User: The target is UPF0102 protein HEAR0176.

Target sequence: MRLPTFLKRPRTARQIVGQMGEDEALRYLQKQGLALIERNFRCKGGEIDLVMQDGDTLVFVEVRKRADKNHGGAAASVTPEKQKRLIVAAHIFLQRYKMPPACRFDVIAIDATEMNWLKNAIES

Starting nanobody, numbered sequentially along the chain: QLQLVESGGGLVQAGGSMRLSCAASGSIANSLMGWHRQAPGKQRELVAAIYLETTAYDDSVKGRFTISRDNTKNTVYLQMNSLKVEDTAVYYCARYDGFGSSLKYWGQGTQVTVSS

In silico complex, binder last:
């Protein structure tokens, strides 16, 4: 039995290009010495783009891809609702640990010409 | 602003190879660049894109086409191998304004015609 046609739909240019941004953010963080634990963690109430390890610290990363050339602070552009969802997802992710490690929330803000890594950009 | 000039198109037999070039009037080192194509009566479609060291391809050209760039020459290339008649199109070099934006910067295009 063949899969339904809608599961084989070609990716749009926006989907292809959008994935490239997240891929490059991951590549950049790995070059900085962080190790990937998990991508695209989803749970009820939230999601996390990248979960990374920086030494003994878990790093929950939000990758922001800007649609225009407006340069604001990446933390300021993350809405309270998105921050809440990221925090919820992080708490659920941490349940897999008997002794949860130290953690922080980082933001990678990228557009077609610039990538900015904002460490500890979201207070939990 | 940034100007993009495509070259290298022409007539080629199926199974052949061709290399397209896109000369930029300024630096493209940190830019998201892409090749698009438009066949007669069809919508413009992404062929390949490059951002820093990351590349991506439409499934129809993966394994046959290679996007690359030379930042010292401000030039993006598209190496096209194993060409098919279906690859016949005008090919456009483009720079994205962002990761979710539509294209705002592209050249006049270069015609690629693949004959059987």
């Amino acid at each position: 039995m063949r899969l339904p046609t809608f599961l084989k739909r070609p990716r749009t240019a926006r989907q292809i290009v959008g994935q490239m941004g997240e891929d490059e953010a991951l590549r950049y963080l790995q070059k900085q010495g962080l190790a990937l634990i998990e991508r695209n963690f989803r749970c009820k109430g939230g999601e996390i783009d990248l979960v990374m390890q920086d030494g003994d610290t878990l790093v929950f990363v939000e990758v922001r891809k800007r649609a225009d050339k407006n340069h604001g602070g990446a933390a300021a552009s993350v809405t309270p609702e998105k921050q809440k969802r990221l925090i919820v997802a992080a708490h659920i992710f941490l349940q897999r640990y008997k002794m949860p490690p130290a953690c922080r929330f980082d933001v990678i803000a990228i557009d077609a010409t610039e990538m900015n890594w904002l460490k500890n950009a979201i207070e939990s | 602003q940034l100007q993009l000039v495509e070259s290298g198109g022409g007539l080629v037999q199926a199974g052949g190879s061709m290399r397209l070039s896109c000369a930029a009037s300024g630096s493209i080192a940190n830019s998201l660049m892409g090749w698009h194509r438009q066949a007669p009566g069809k919508q413009r479609e992404l062929v390949a894109a490059i951002y820093l060291e990351t590349t991506a391809y439409d499934d129809s050209v993966k394994g046959r086409f290679t996007i690359s760039r030379d930042n010292t020459k401000n030039t993006v290339y598209l190496q096209m191998n194993s060409l098919k008649v279906e690859d016949t199109a005008v090919y456009y070099c483009a720079r994205y304004d962002g990761f979710g934006s539509s294209l705002k910067y592209w050249g006049q295009g270069t015609q690629v015609t693949v004959s059987s």

Advisor: All structures and binding outcomes here are computed predictions, not measurements.

User: What does Tyr96→Leu in the binder's CDR3 do?

Advisor: Tyr96 rests against Val17 on a target helix. With leucine, the design is predicted to bind far more weakly than the start, which remains the baseline. No reliable pose emerges; leucine may be too short to replace the ring.

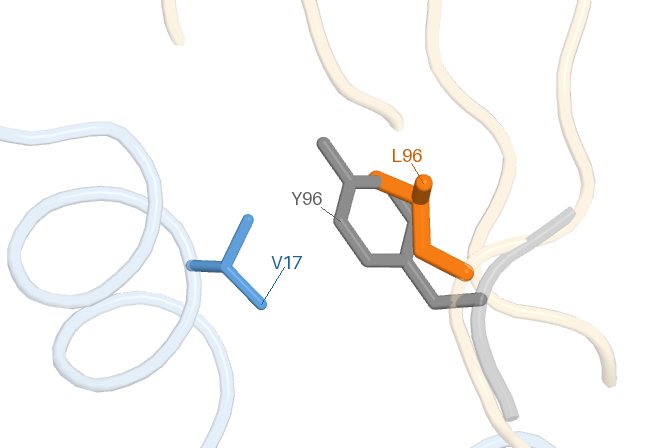
Tyr96→Leu is overlaid on the baseline pose beside target Val17, with the old side chain gray, the new orange and the target blue. Dashes in these pictures mark polar contacts in a single prediction; the discussion ignores those that don't recur across predictions.

User: And Leu52→Trp + Glu53→Pro in CDR2?

Advisor: Leu52 touches target Glu24, and Glu53 forms a salt bridge with target Arg27. The pair scores far below the baseline and cannot be placed confidently. Lost charge, a constrained backbone or added bulk could each be responsible.

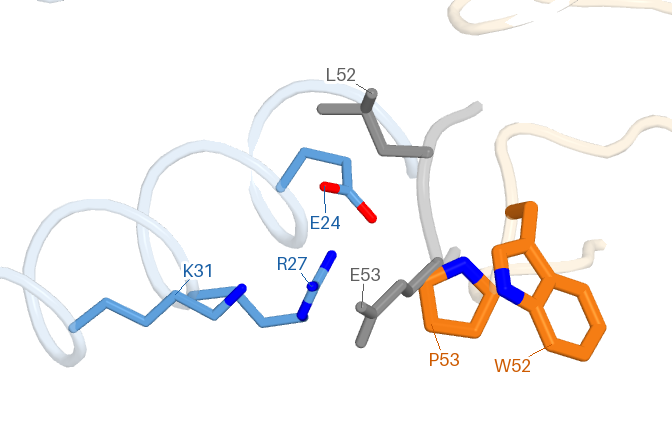
Leu52→Trp + Glu53→Pro is shown with target Glu24, Arg27 and Lys31.

User: What about Gly98→Lys in CDR3?

Advisor: Gly98 grazes target Arg66 and Ala112. Predicted affinity falls sharply, with no dependable pose. Lysine may crowd the loop or repel the arginine.

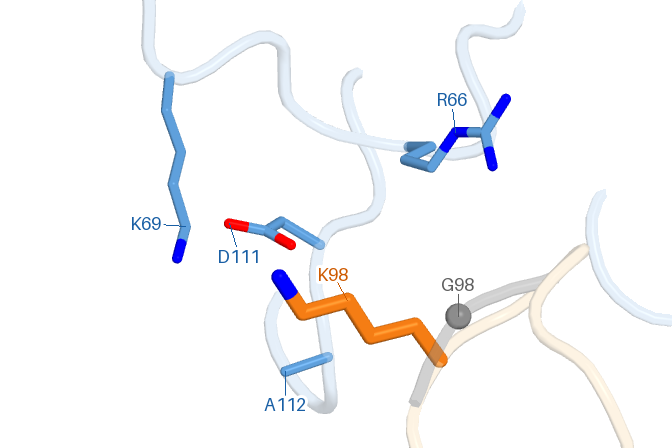
Gly98→Lys is shown with target Arg66, Lys69, Asp111 and Ala112.

User: How does Ser31→Arg + Leu52→Tyr fare?

Advisor: Ser31 in CDR1 brushes target Ala112, while Leu52 meets target Glu24. This variant is predicted to bind more tightly and becomes the baseline. Arg31 lightly touches target Thr113, and Tyr52 keeps the Glu24 contact. Binder Tyr51 gains packing against target Met20 and Gly21 and a hydrogen bond to the Thr113 backbone, though binder Phe99 loses target Asp111. Better seating of Tyr51 may explain the gain, but neither replacement can be credited alone.

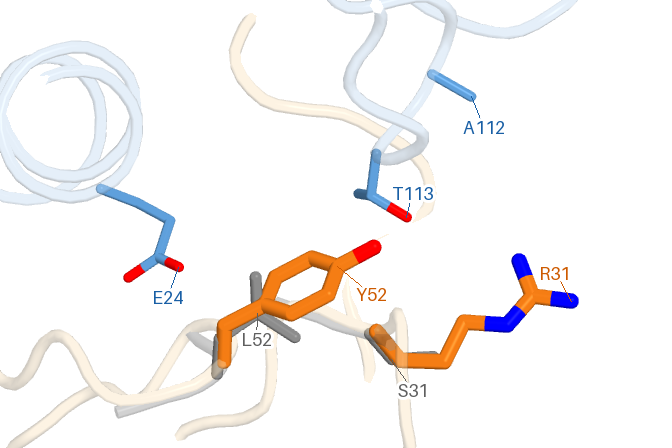
Ser31→Arg + Leu52→Tyr is shown with target Glu24, Ala112 and Thr113.

User: What happens with Asn30→Thr + Thr54→Tyr?

Advisor: Asn30 in CDR1 hydrogen-bonds through its backbone to target Thr113. Thr54 in CDR2 lies against target Met20 and hydrogen-bonds to Glu24. The modelled interaction gets much weaker, and the pose is uncertain. Tyrosine may not fit threonine's space, though this trial cannot separate the replacements.

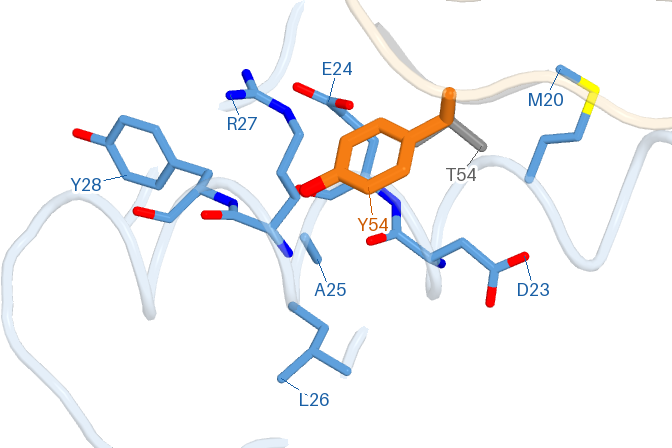
Thr54→Tyr is overlaid on the baseline pose near target Met20, Glu24 and Arg27.

User: And Tyr96→Ile?

Advisor: Tyr96 still contacts target Val17. The variant is much less likely to bind, by the model, and finds no convincing pose. Hydrophobic character alone seems insufficient here.

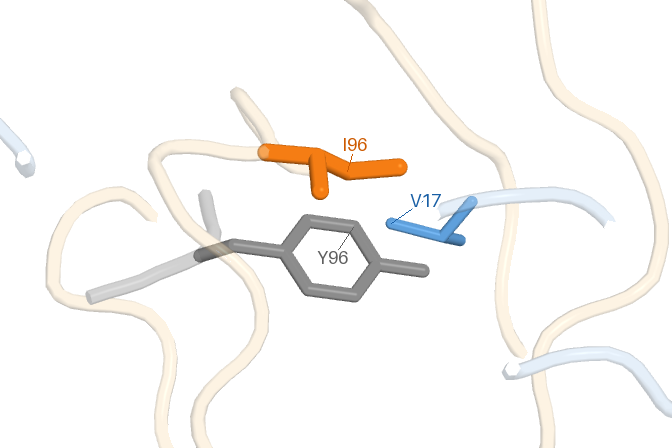
Tyr96→Ile is shown with target Val17.

User: What does Leu32→Thr in CDR1 do?

Advisor: Leu32 nestles against target Val17 and Met20. Threonine scores far below the baseline, with no reliable placement. A shorter, polar side chain probably covers this hydrophobic patch poorly.

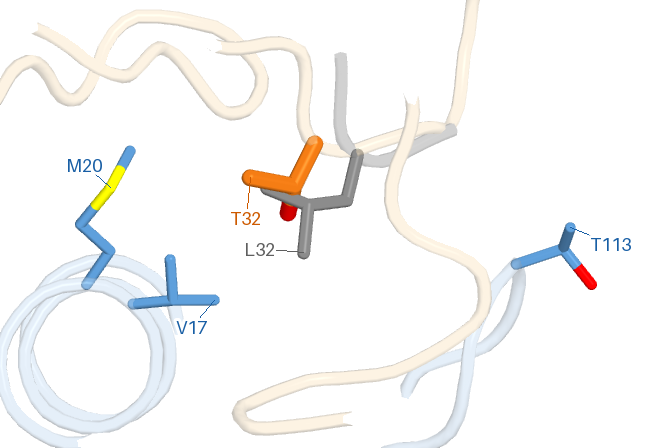
Leu32→Thr is shown with target Val17, Met20 and Thr113.

User: What about Thr54→Tyr alone?

Advisor: Thr54 touches target Met20 and hydrogen-bonds to both the backbone and side chain of target Glu24. Predicted affinity falls steeply, leaving the pose unresolved. This replacement is enough by itself, probably because the large ring cannot put its hydroxyl where threonine does.

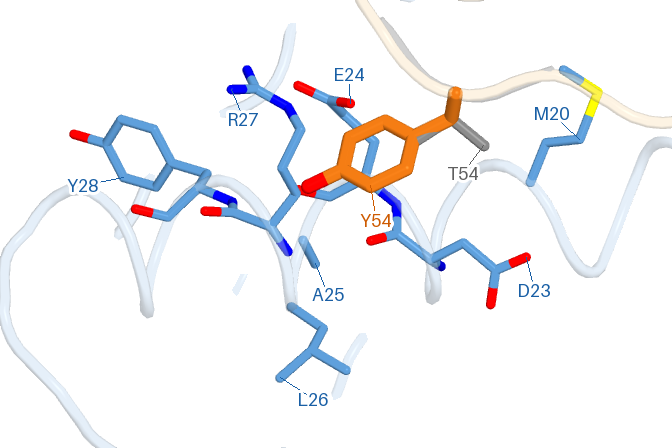
Thr54→Tyr is overlaid on the baseline pose near target Met20, Glu24 and Arg27.

User: And Tyr52→Phe?

Advisor: Tyr52 leans on target Glu24. The modelled interaction gets stronger, so Phe52 joins Arg31 in the baseline. The ring keeps Glu24 and also reaches target Thr113, Glu114 and Met115. Binder Arg31 now packs against Thr113, and binder Leu32 regains packing and a backbone hydrogen bond with target Ala112, while binder Tyr51 loses target Met20 and Thr113. Without a hydroxyl needing water or a polar partner, the ring probably settles more easily between helix and strand.

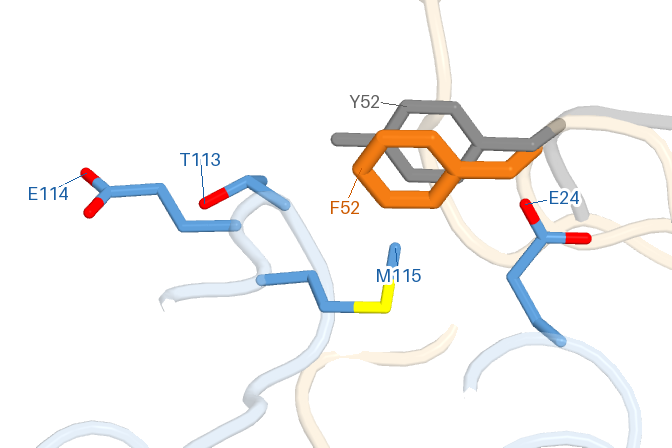
Tyr52→Phe is shown with target Glu24, Thr113, Glu114 and Met115.

User: How does Asp97→Tyr + Gly100→Trp in CDR3 fare?

Advisor: Asp97 skims target Ala112, and Gly100 skims target Arg14. The design is predicted to bind far more weakly. Trp100 makes a backbone hydrogen bond to Arg14 and touches target Gly18, Arg64, Lys65 and Ile110, while Tyr97 stays peripheral. However, binder Leu32 loses its Val17 contact and Ala112 hydrogen bond, and binder Arg31 loses Thr113. The added bulk may buy contacts by displacing CDR1.

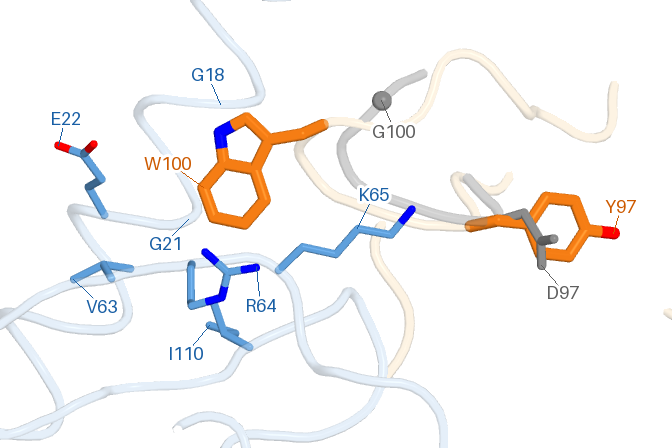
Asp97→Tyr + Gly100→Trp is shown with target Gly18, Arg64, Lys65 and Ile110.

User: What about Tyr96→Pro + Ser101→Asp?

Advisor: Tyr96 covers target Val17; Ser101, also in CDR3, has no consistent partner. The pair scores far below the baseline. Asp101 forms a salt bridge with target Arg14, but Pro96 makes no lasting contact, and binder Phe52 loses target Glu114 and Met115. The lost packing plausibly outweighs the charge pairing.

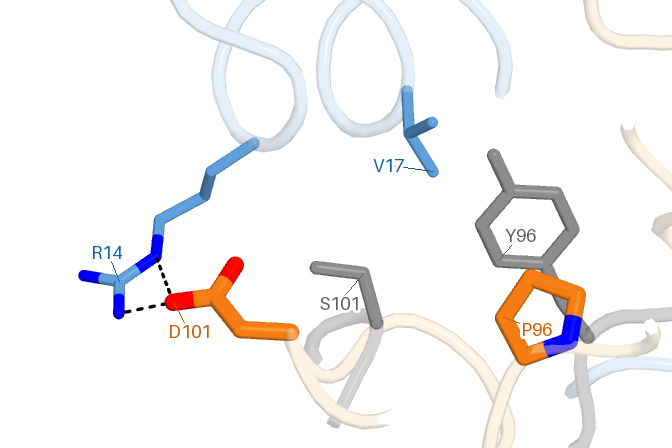
Tyr96→Pro + Ser101→Asp is shown with target Arg14 and Val17.

User: What does Tyr51→Leu in CDR2 do?

Advisor: Tyr51 contacts target Gly21, Glu24 and Ala112 and hydrogen-bonds to the backbones of Asp111 and Glu114. Predicted affinity falls. Leu51 touches target Met20 instead, and binder Phe52 trades target Met115 for Ile110. Leucine presumably lacks the reach and hydroxyl to link helix and strands.

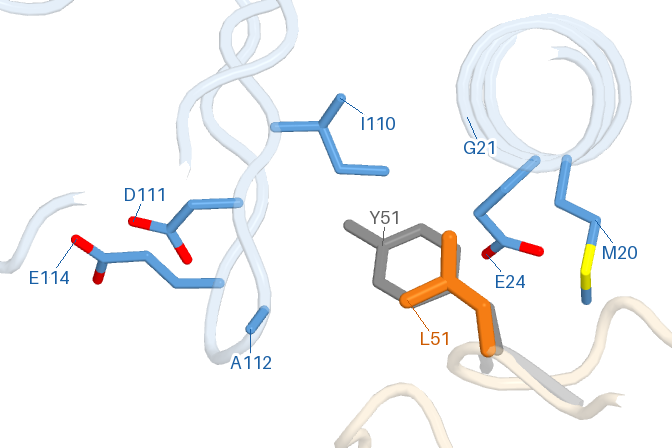
Tyr51→Leu is shown with target Met20, Glu24, Asp111 and Glu114.

User: And Phe52→Gly + Asp97→Ser?

Advisor: Phe52 spans target Glu24 and Thr113 to Met115, whereas Asp97 only brushes target Ala112. By the model, this variant is far less likely to bind, and it has no trustworthy pose. Losing the ring is the likelier cause, though it is not isolated.

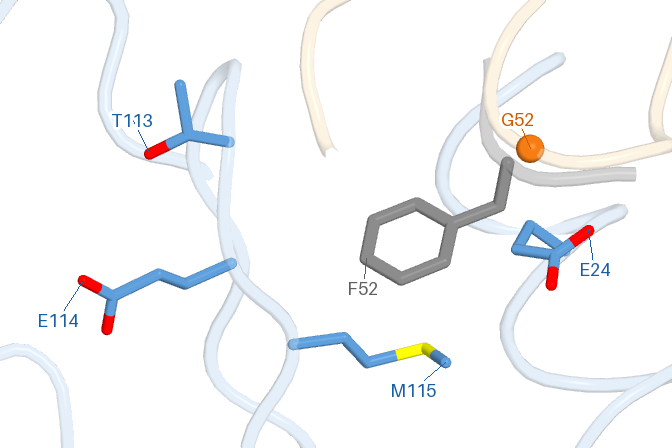
Phe52→Gly is overlaid on the baseline pose near target Glu24, Thr113, Glu114 and Met115.

User: What happens with Tyr51→Ala?

Advisor: Tyr51 links target Gly21 and Glu24 to the turn around Ala112. The modelled interaction gets much weaker. Ala51 retains only Glu24; binder Leu32 loses target Ala112, and binder Thr54 loses target Met20. Despite new contacts elsewhere, removing the ring seems to unsettle its neighbours.

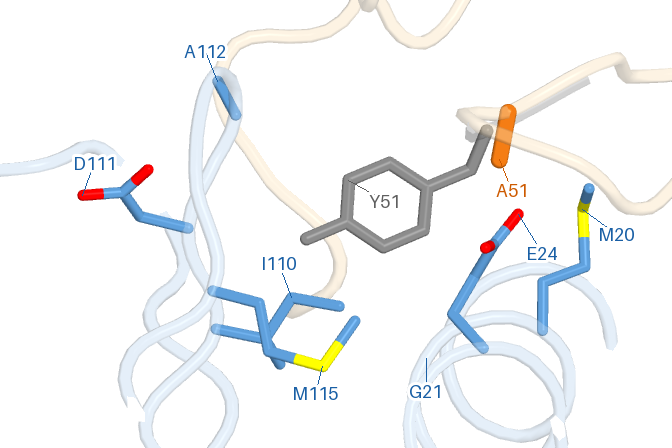
Tyr51→Ala is shown with target Met20, Gly21, Glu24 and Ala112.

User: How about Ala49→Ser + Thr54→Asn in CDR2?

Advisor: Both original residues touch target Met20, and Thr54 also bonds to target Glu24. Predicted affinity falls greatly. The binder adopts a different pose, with Ser49 hydrogen-bonding to target His91 and Asn54 against target Lys84, Arg85 and Val88. The more polar pair may suit Met20 poorly.

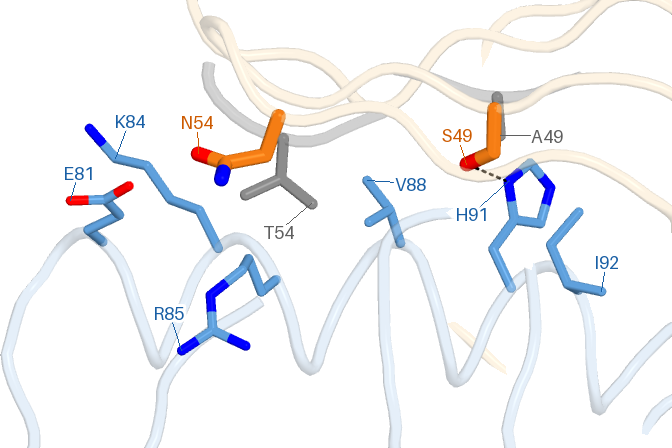
Ala49→Ser + Thr54→Asn is shown with the old binder overlaid on the new pose, near target Lys84, Arg85, Val88 and His91.

User: And Thr55→Lys + Gly98→Arg?

Advisor: Thr55 in CDR2 grazes target Met20, as Gly98 does target Arg66 and Ala112. The design is predicted to bind much more weakly, without a clear pose. As with lysine, a long positive side chain may be unwelcome at 98, though Lys55 could contribute.

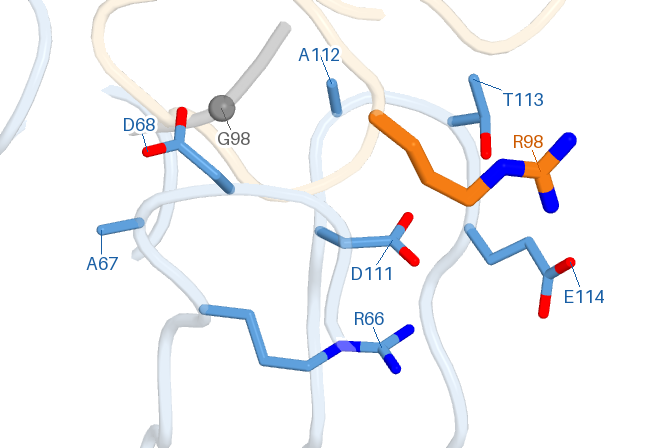
Gly98→Arg is overlaid on the baseline pose near target Arg66, Asp111 and Ala112.

User: What does Tyr96→Thr do?

Advisor: Tyr96 sits against target Val17. Threonine scores far below the baseline and yields no reliable pose. Together with leucine and isoleucine, this suggests the position needs the ring's size or shape.

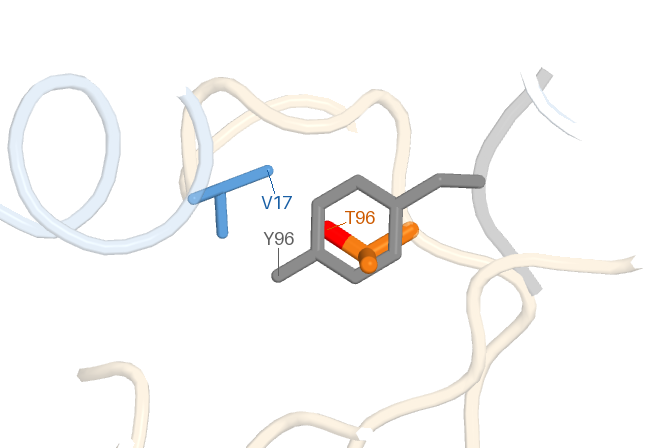
Tyr96→Thr is overlaid on the baseline pose beside target Val17.

User: Which design is best overall?

Advisor: The design carrying Ser31→Arg + Leu52→Phe scores far above the start, with a moderately confident predicted interface.

Its sequence: QLQLVESGGGLVQAGGSMRLSCAASGSIANRLMGWHRQAPGKQRELVAAIYFETTAYDDSVKGRFTISRDNTKNTVYLQMNSLKVEDTAVYYCARYDGFGSSLKYWGQGTQVTVSS

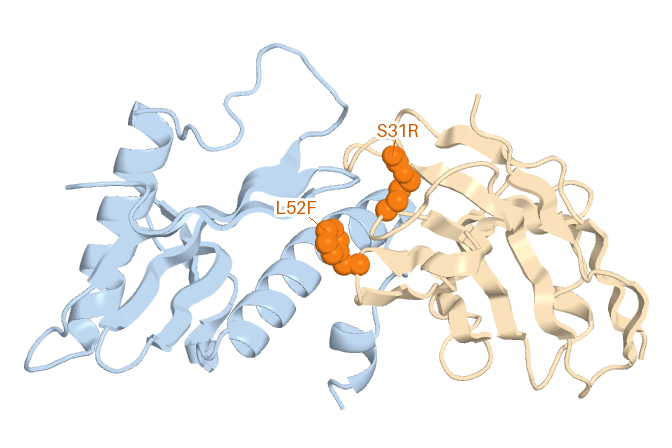
The whole complex shows the target in pale blue and the binder in pale orange, with Arg31 and Phe52 as orange spheres.

User: What does this target want from a binder?

Advisor: The predictions favor covering the target helix at Val17, Met20 and Glu24 while also gripping Ile110 to Met115. On the binder, that means tyrosine at 51 for packing and hydrogen bonds, phenylalanine over tyrosine at 52, and a compact hydrogen-bonding threonine at 54. Binder Leu32, Tyr96 and Phe99 supply hydrophobic or aromatic cover for Val17, while Ala49 and Ala56 meet Met20. Binder Arg31 touches Thr113, although its own contribution is untested.

They disfavor shrinking binder positions 32, 51 or 96, a large ring at 54, and long positive side chains at 98. Extra CDR3 contacts appear not to help when the existing CDR1 or CDR2 contacts are lost.